# Reading side-chain substitutions in a minibinder for FlhC

A loop isoleucine stands out at this site on FlhC, the flagellar transcriptional regulator of Pseudomonadota: its backbone hydrogen-bonds to an arginine of the starting binder, while binder aromatic rings rest against it. The structures and binding effects described here all come from computational prediction, not from measurement.

The target sequence is MTRPESIEREAADVCLAAELIRLGARMQLLEAETSLSRERLLKLYKEIRHASPPKGMLPFSTDWFMTWQPNVHASLFMNLHRRVRQSGAAEGVHALIAAYHLYLDQIDAIGTDPVLSITRAWTLLRFFEAELVQLTPCSCCGGEFLTHAYEPAKTFVCGICHMPSRAGSSRTSAKTAISRGQKRLSAQPA

The starting minibinder, 64 residues long, is MEEEIEEAIEEFFLRARFYVLFMGAAGNYDALAKSLKKLYEEFKEDIKEIIREAKRRKKKKRRR

The two are predicted to dock like this:
């Protein structure tokens, strides 16, 4: 067990980890963004969530963020994160947390369930740092949405301006799924 | 018909709220206004189509 040099710094790191755990962060995020040992993270996780952390691989593909609903939600998050960063209100993992809270509040205000977990939001930021994805303005509305960095986007149209196919039967099903969702404020494991 | 109209209304407001979130965050109110106008025209056309389809179903039933 490694002891930090400062009690104040250790307390701040525990508070950070606790907030991330309450938001549903996976162990990979917790280990990357905090200084706590894996043993302490597991103990804290059980204290807060009363369960073991979820198991499984993190999402390692940009393709998930390009499907309709994930793209809209992730694009909203990225716009909010950029604004938090540009305002100087927060940096690093604290900007992730601030932007994620804003995302949850805004999605809740429009009566839709969140699709983006904090771990997926964190993974998305890593894809941006690796220059695998970009924000591209929609040619119709001007809103900025996620696209692959390697694709030309001169005629890009976003999922708000042009929804997925409305061929007959899928129109009613898609609308029912969107409009019938109950509010659910939960982080989802990736 | 009534259920279809309610669904069209819910979709209109959902898309409108998304436009407000994206464009409002950027402060681009001209783009917001243009997007809302276009959305409203699409909404009106959706309602007209729902009504036309309902009339076809009603006319079909009366002939039987």
């Amino acid at each position: 067990m490694t002891r930090p040099e400062s009690i104040e710094r250790e307390a701040a790191d525990v508070c950070l980890a606790a907030e991330l755990i309450r938001l549903g962060a996976r162990m990979q995020l917790l280990e990357a963004e905090t200084s706590l040992s894996r043993e302490r993270l597991l103990k804290l996780y059980k204290e807060i969530r009363h369960a073991s952390p979820p198991k499984g691989m993190l999402p390692f593909s940009t393709d998930w963020f390009m499907t309709w609903q994930p793209n809209v939600h992730a694009s909203l998050f990225m716009n909010l994160h950029r604004r938090v960063r540009q305002s100087g209100a927060a940096e690093g993992v604290h900007a992730l947390i601030a932007a994620y809270h804003l995302y949850l509040d805004q999605i809740d205000a429009i009566g839709t369930d969140p699709v983006l977990s904090i771990t997926r939001a964190w993974t998305l930021l890593r894809f941006f740092e690796a220059e695998l994805v970009q924000l591209t303005p929609c040619s119709c509305c001007g809103g900025e949405f996620l696209t692959h960095a390697y694709e030309p986007a001169k005629t890009f149209v976003c999922g708000i301006c042009h929804m997925p196919s409305r061929a007959g039967s899928s129109r009613t099903s898609a609308k029912t799924a969107i409009s019938r969702g109950q509010k659910r404020l939960s982080a989802q494991p990736a | 018909m009534e259920e279809e109209i309610e669904e069209a209304i819910e979709e209109f407001f959902l898309r409108a709220r998304f436009y407000v979130l994206f464009m409002g965050a950027a402060g681009n109110y001209d783009a917001l206004a243009k997007s809302l106008k276009k959305l409203y025209e699409e909404f009106k056309e959706d309602i007209k189509e729902i009504i036309r389809e309902a009339k076809r179903r009603k006319k079909k039933k009366r002939r039987r």

Each design is made from, and compared with, the working design, meaning the best so far.

## E10→T

Binder E10, in the first helix, has no steady target contact. How does predicted binding shift, if at all, with E10→T?

It doesn't shift appreciably, and the start remains the working design. Threonine finds no lasting partner either, which may explain why losing the charge matters so little.

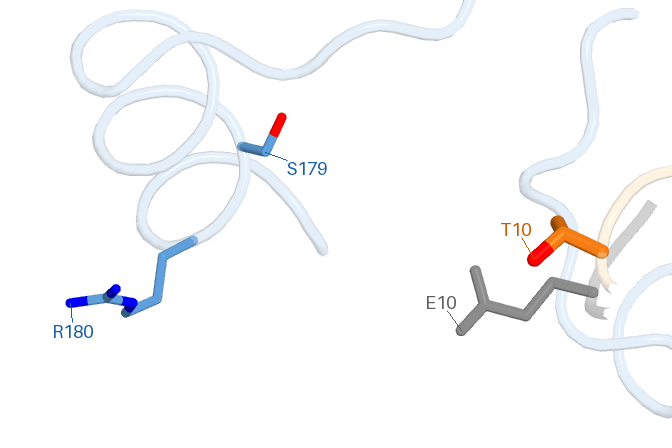
E10→T is shown near target S179 and R180, with the old side chain gray, the new one orange and target residues blue. Only one of the repeated predictions is pictured each time, with dashes for its possible hydrogen bonds; the text counts only contacts that most of the models share.

## E10→Q

Glutamine keeps the shape of the binder's unengaged E10 but removes its charge. Is E10→Q expected to enhance or reduce affinity?

It is expected to do neither, so E10 stays. The amide also lacks a steady contact, suggesting that this position contributes little here.

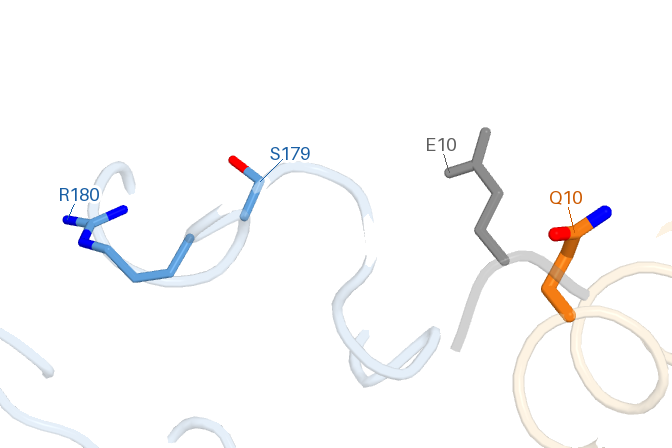
E10→Q is shown with target S179 and R180.

## F22→G

Binder F22, in the first helix, lies against target helix residues V72, S75 and L76 and strand residue F145. With F22→G, is binding tightened or loosened?

Greatly loosened, by the look of the prediction, and F22 stays. The binder can no longer be placed reliably. Glycine removes the whole side chain and tends to destabilize helices, and either effect could contribute.

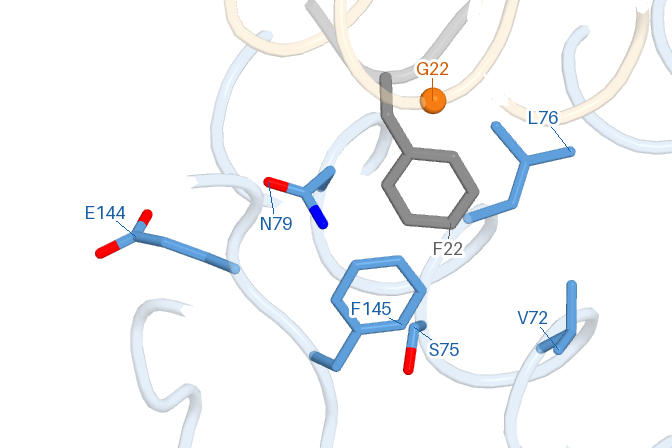
F22→G is shown with target V72, S75, L76 and F145.

## F18→W

Binder F18, a helical turn earlier, nestles among target V72, I107, I110 and I160. Which way does modelled binding move with the larger ring of F18→W?

It holds about level, and F18 is retained. Tryptophan keeps those partners and also reaches target H73 and L76. This largely hydrophobic patch seems to have room for more bulk without rewarding it.

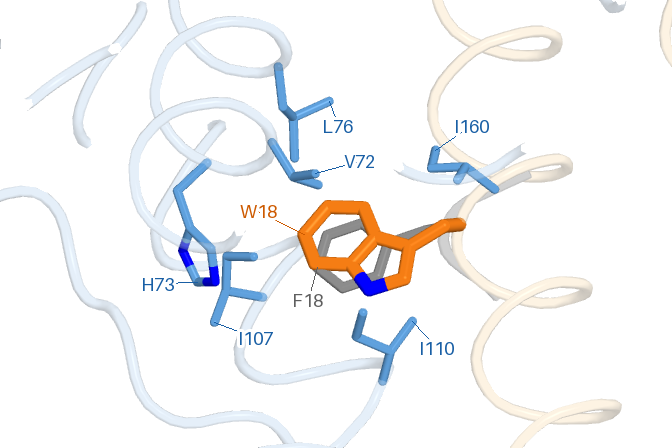
F18→W is shown amid target V72, H73, L76, I107, I110 and I160.

## Y19→H

Binder Y19, in the first helix, leans on target loop residues C141, I160 and C161. Should we expect Y19→H to raise or lower affinity?

It is expected to lower it, so tyrosine stays. No dependable bound arrangement emerges, leaving the cause uncertain. Histidine's smaller, more polar ring may cover these residues less well.

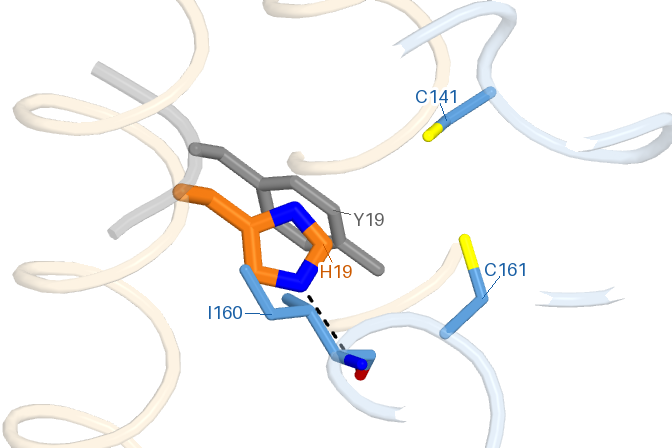
Y19→H is shown beside target C141, I160 and C161.

## D46→Y

Binder D46 sits in the second helix, without a lasting target contact. Does D46→Y tighten or loosen predicted binding?

Seemingly neither, and the working design is unchanged. The binder settles somewhat differently, but tyrosine finds no steady partner, so its ring probably has little to add.

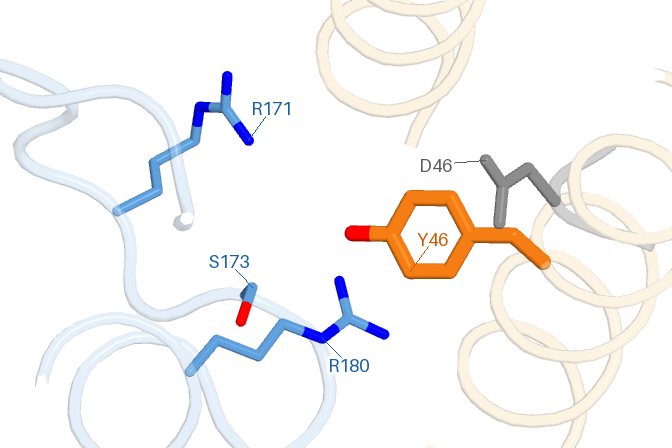
D46→Y is shown with target R171, S173 and R180.

## R15→F

Binder R15, in the first helix, hydrogen-bonds to the backbone of target I160 and rests against M163. How, if at all, does R15→F shift computed binding?

It shifts sharply downward, and R15 stays. The binder's placement becomes uncertain. A likely reason is that phenylalanine's rigid, nonpolar ring cannot donate a hydrogen bond to the loop backbone.

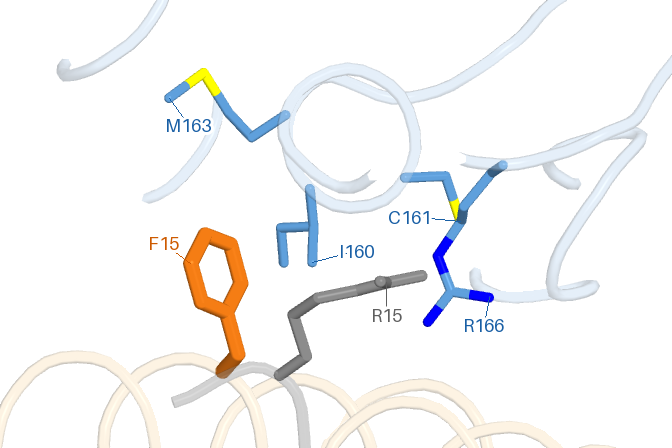
R15→F is shown with target I160, C161, M163 and R166.

## F22→N

A small polar amide now replaces the binder ring that contacts target V72, S75, L76 and F145. Is F22→N expected to be affinity-enhancing or affinity-reducing?

It is expected to be neither, and F22 remains. Of those partners, asparagine keeps only F145, but the binder repositions, bringing its F18 against target H73 and its A25 against target N79. These contacts may compensate. The contrast with glycine suggests that having a side chain here matters more than having a ring.

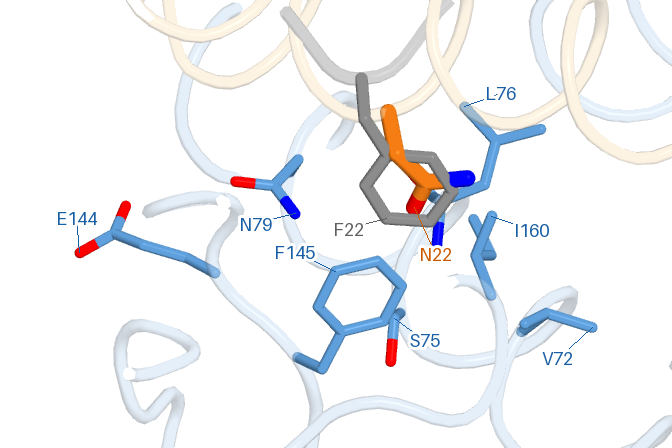
F22→N is shown with target V72, S75, L76, N79 and F145.

## R15→L

Leucine puts a branched hydrocarbon where binder R15 meets target M163 and the I160 backbone. With R15→L, is the modelled grip tighter or looser?

Looser, it appears, so arginine is kept. The model offers no trustworthy placement to inspect. Leucine might suit a methionine neighbor, but like phenylalanine it lacks a side-chain donor, which plausibly accounts for the loss.

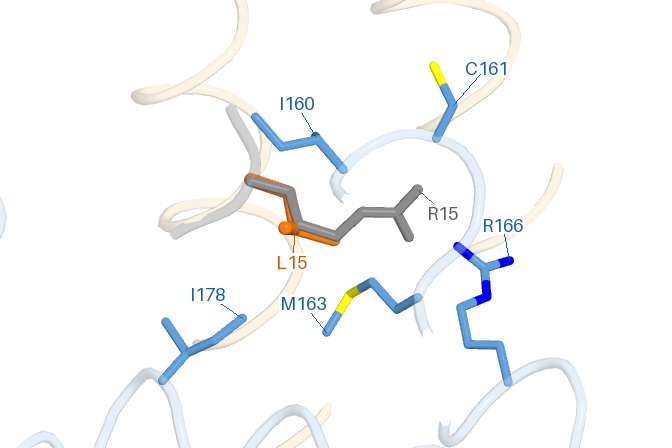
R15→L is shown with target I160, C161, M163 and R166.

## M23→L

Binder M23, in the first helix, touches target loop residue C141. Where does predicted binding go with M23→L?

It goes up by a large margin, and this becomes the working design. Leucine touches the same cysteine, so the contacts alone do not explain the gain. Its less flexible side chain may fit more snugly or lose less freedom on binding.

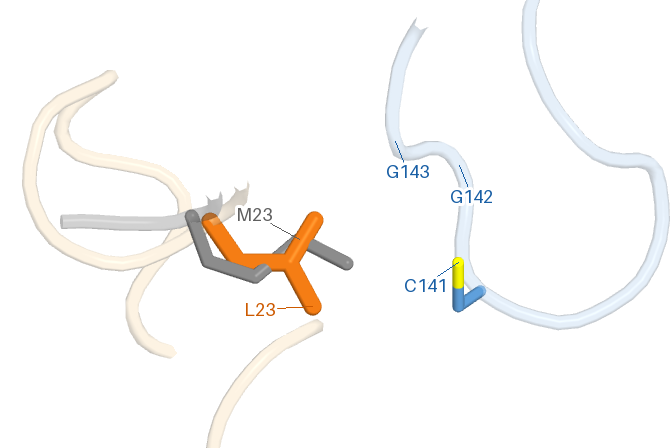
M23→L is shown beside target C141, G142 and G143.

## E42→Y

In the working design, now carrying L23, second-helix E42 has no steady target partner. Is E42→Y expected to strengthen or weaken binding?

Neither, according to the prediction, and E42 stays. Yet the binder shifts, and tyrosine lies against target M163 and R166 and hydrogen-bonds to the P164 backbone, while its own backbone bonds to R166. Binder R15 adds a hydrogen bond to the target H162 backbone, and binder L39 meets target M163. The costs of rearranging and shedding water may offset these additions.

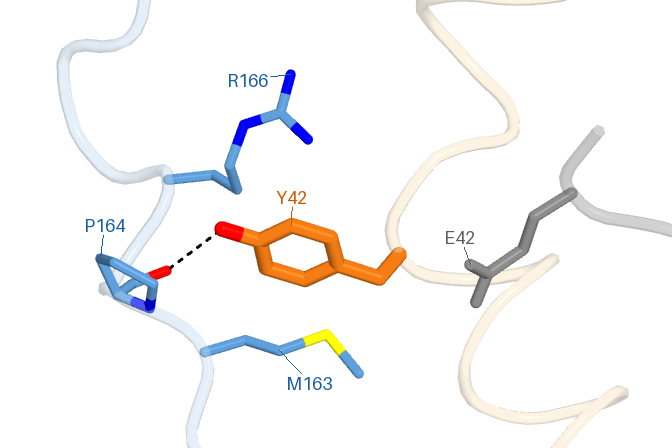
E42→Y is shown with target M163, P164 and R166, with the old binder laid onto the new pose.

## R15→V

Binder R15 now hydrogen-bonds to the backbone of target I160 and C161 and presses against I160 and M163. Does R15→V tighten or loosen binding?

It loosens it, judging by the model, and is set aside. Valine still touches M163, but the hydrogen bonds disappear, and binder F18 loses target I107. Nonpolar contact alone seems a poor replacement for arginine's hold on the loop.

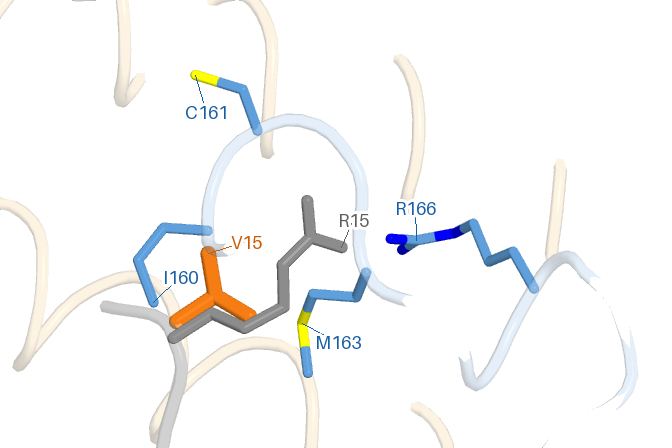
R15→V is shown with target I160, C161, M163 and R166.

## D46→E

Binder D46 only grazes target R166 in the working design. Does computed binding shift with the longer acid of D46→E?

It doesn't shift noticeably, so D46 stays. Glutamate makes no steady target contact. Extra reach is apparently not enough to establish a salt bridge here.

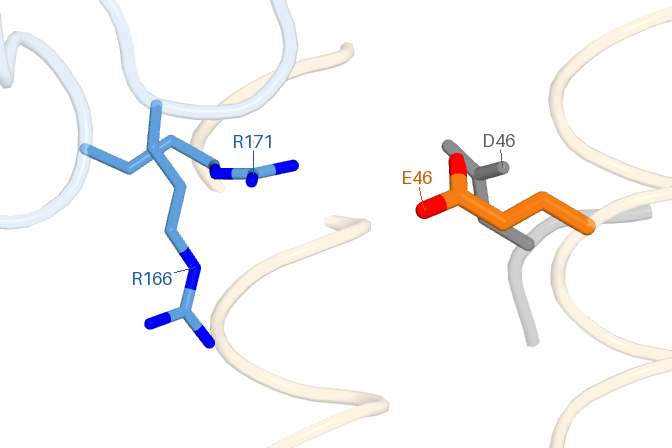
D46→E is shown with target R166 and R171.

## R15→D

Aspartate reverses the charge where binder R15 engages target I160, C161 and M163. Is R15→D expected to enhance or reduce affinity?

It is expected to reduce it greatly, and R15 remains. No reliable binding geometry emerges. A short, negative side chain cannot replace arginine's donor groups and may be repelled by the loop's carbonyl oxygens.

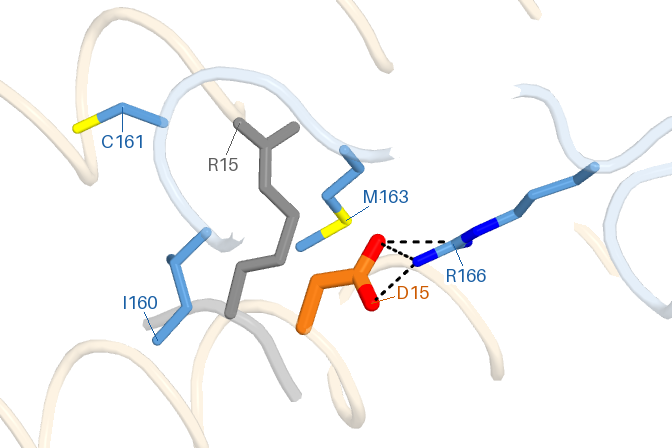
R15→D is shown with target I160, C161, M163 and R166.

## A25→N

Binder A25, in the first helix, just brushes target R83 in the working design. With A25→N, is binding tightened or loosened?

Tightened, the prediction suggests, and N25 joins L23 in the working design. Its backbone hydrogen-bonds to target R83, and its side chain to R83 and Q106. An amide can both donate and accept hydrogen bonds, which probably suits this polar part of the target's helices.

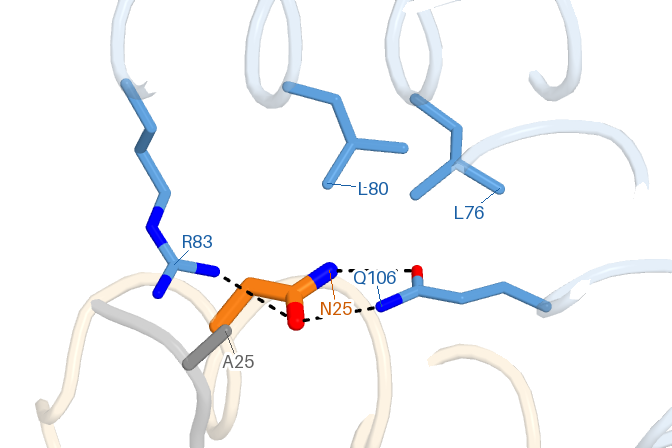
A25→N is shown with target L76, L80, R83 and Q106.

## R17→G

Binder R17, in the first helix, rests against target I110. How does predicted binding shift when R17→G removes that side chain?

It stays about the same, and R17 is retained. Glycine scarcely reaches I110, while binder L14 gains contact with target T112. That may compensate, or the arginine's contact may simply be worth little.

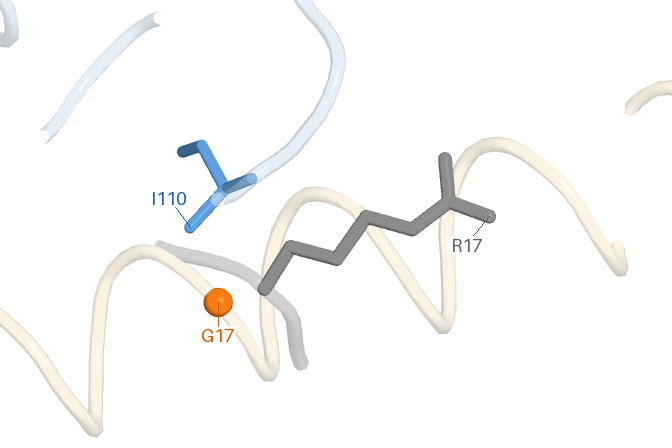
R17→G is shown beside target I110.

## What the predictions favor at this site

The best design overall carries M23→L and A25→N and is predicted to bind far better than the start. Its sequence is MEEEIEEAIEEFFLRARFYVLFLGNAGNYDALAKSLKKLYEEFKEDIKEIIREAKRRKKKKRRR

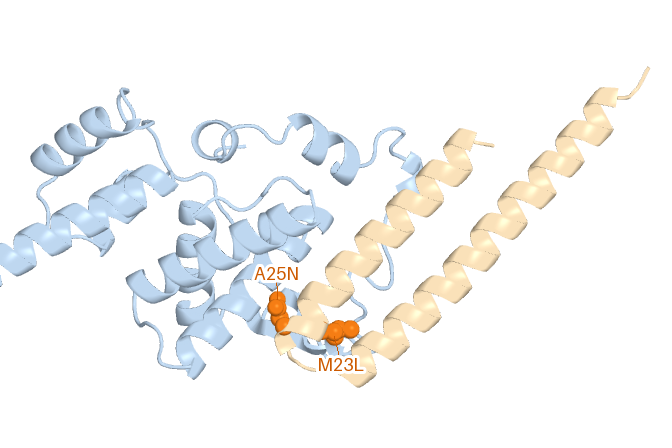
The whole final complex is shown with the target pale blue, the binder pale orange and the side chains from M23→L and A25→N as orange spheres.

The binder's first helix carries this confidently modelled interface. Its F18, L21 and F22 cover a largely hydrophobic target surface that includes V72, L76, I107, I110 and F145. Toward one end, binder E10 and E11 form salt bridges with target K175 and R166, respectively, although replacing E10 makes little difference in the starting design.

The predictions favor arginine at binder position 15 to hydrogen-bond to the target's I160 and C161 backbone, tyrosine over histidine at 19, leucine at 23 against target C141, and asparagine at 25 to engage target R83 and Q106. Binder position 18 accepts phenylalanine or tryptophan, and 22 accepts phenylalanine or, with repositioning, asparagine. The substitutions tried at binder positions 17, 42 and 46 bring no clear predicted benefit, even where they add contacts. The predictions argue against nonpolar or acidic replacements for binder R15, especially phenylalanine and aspartate, and against glycine at binder position 22.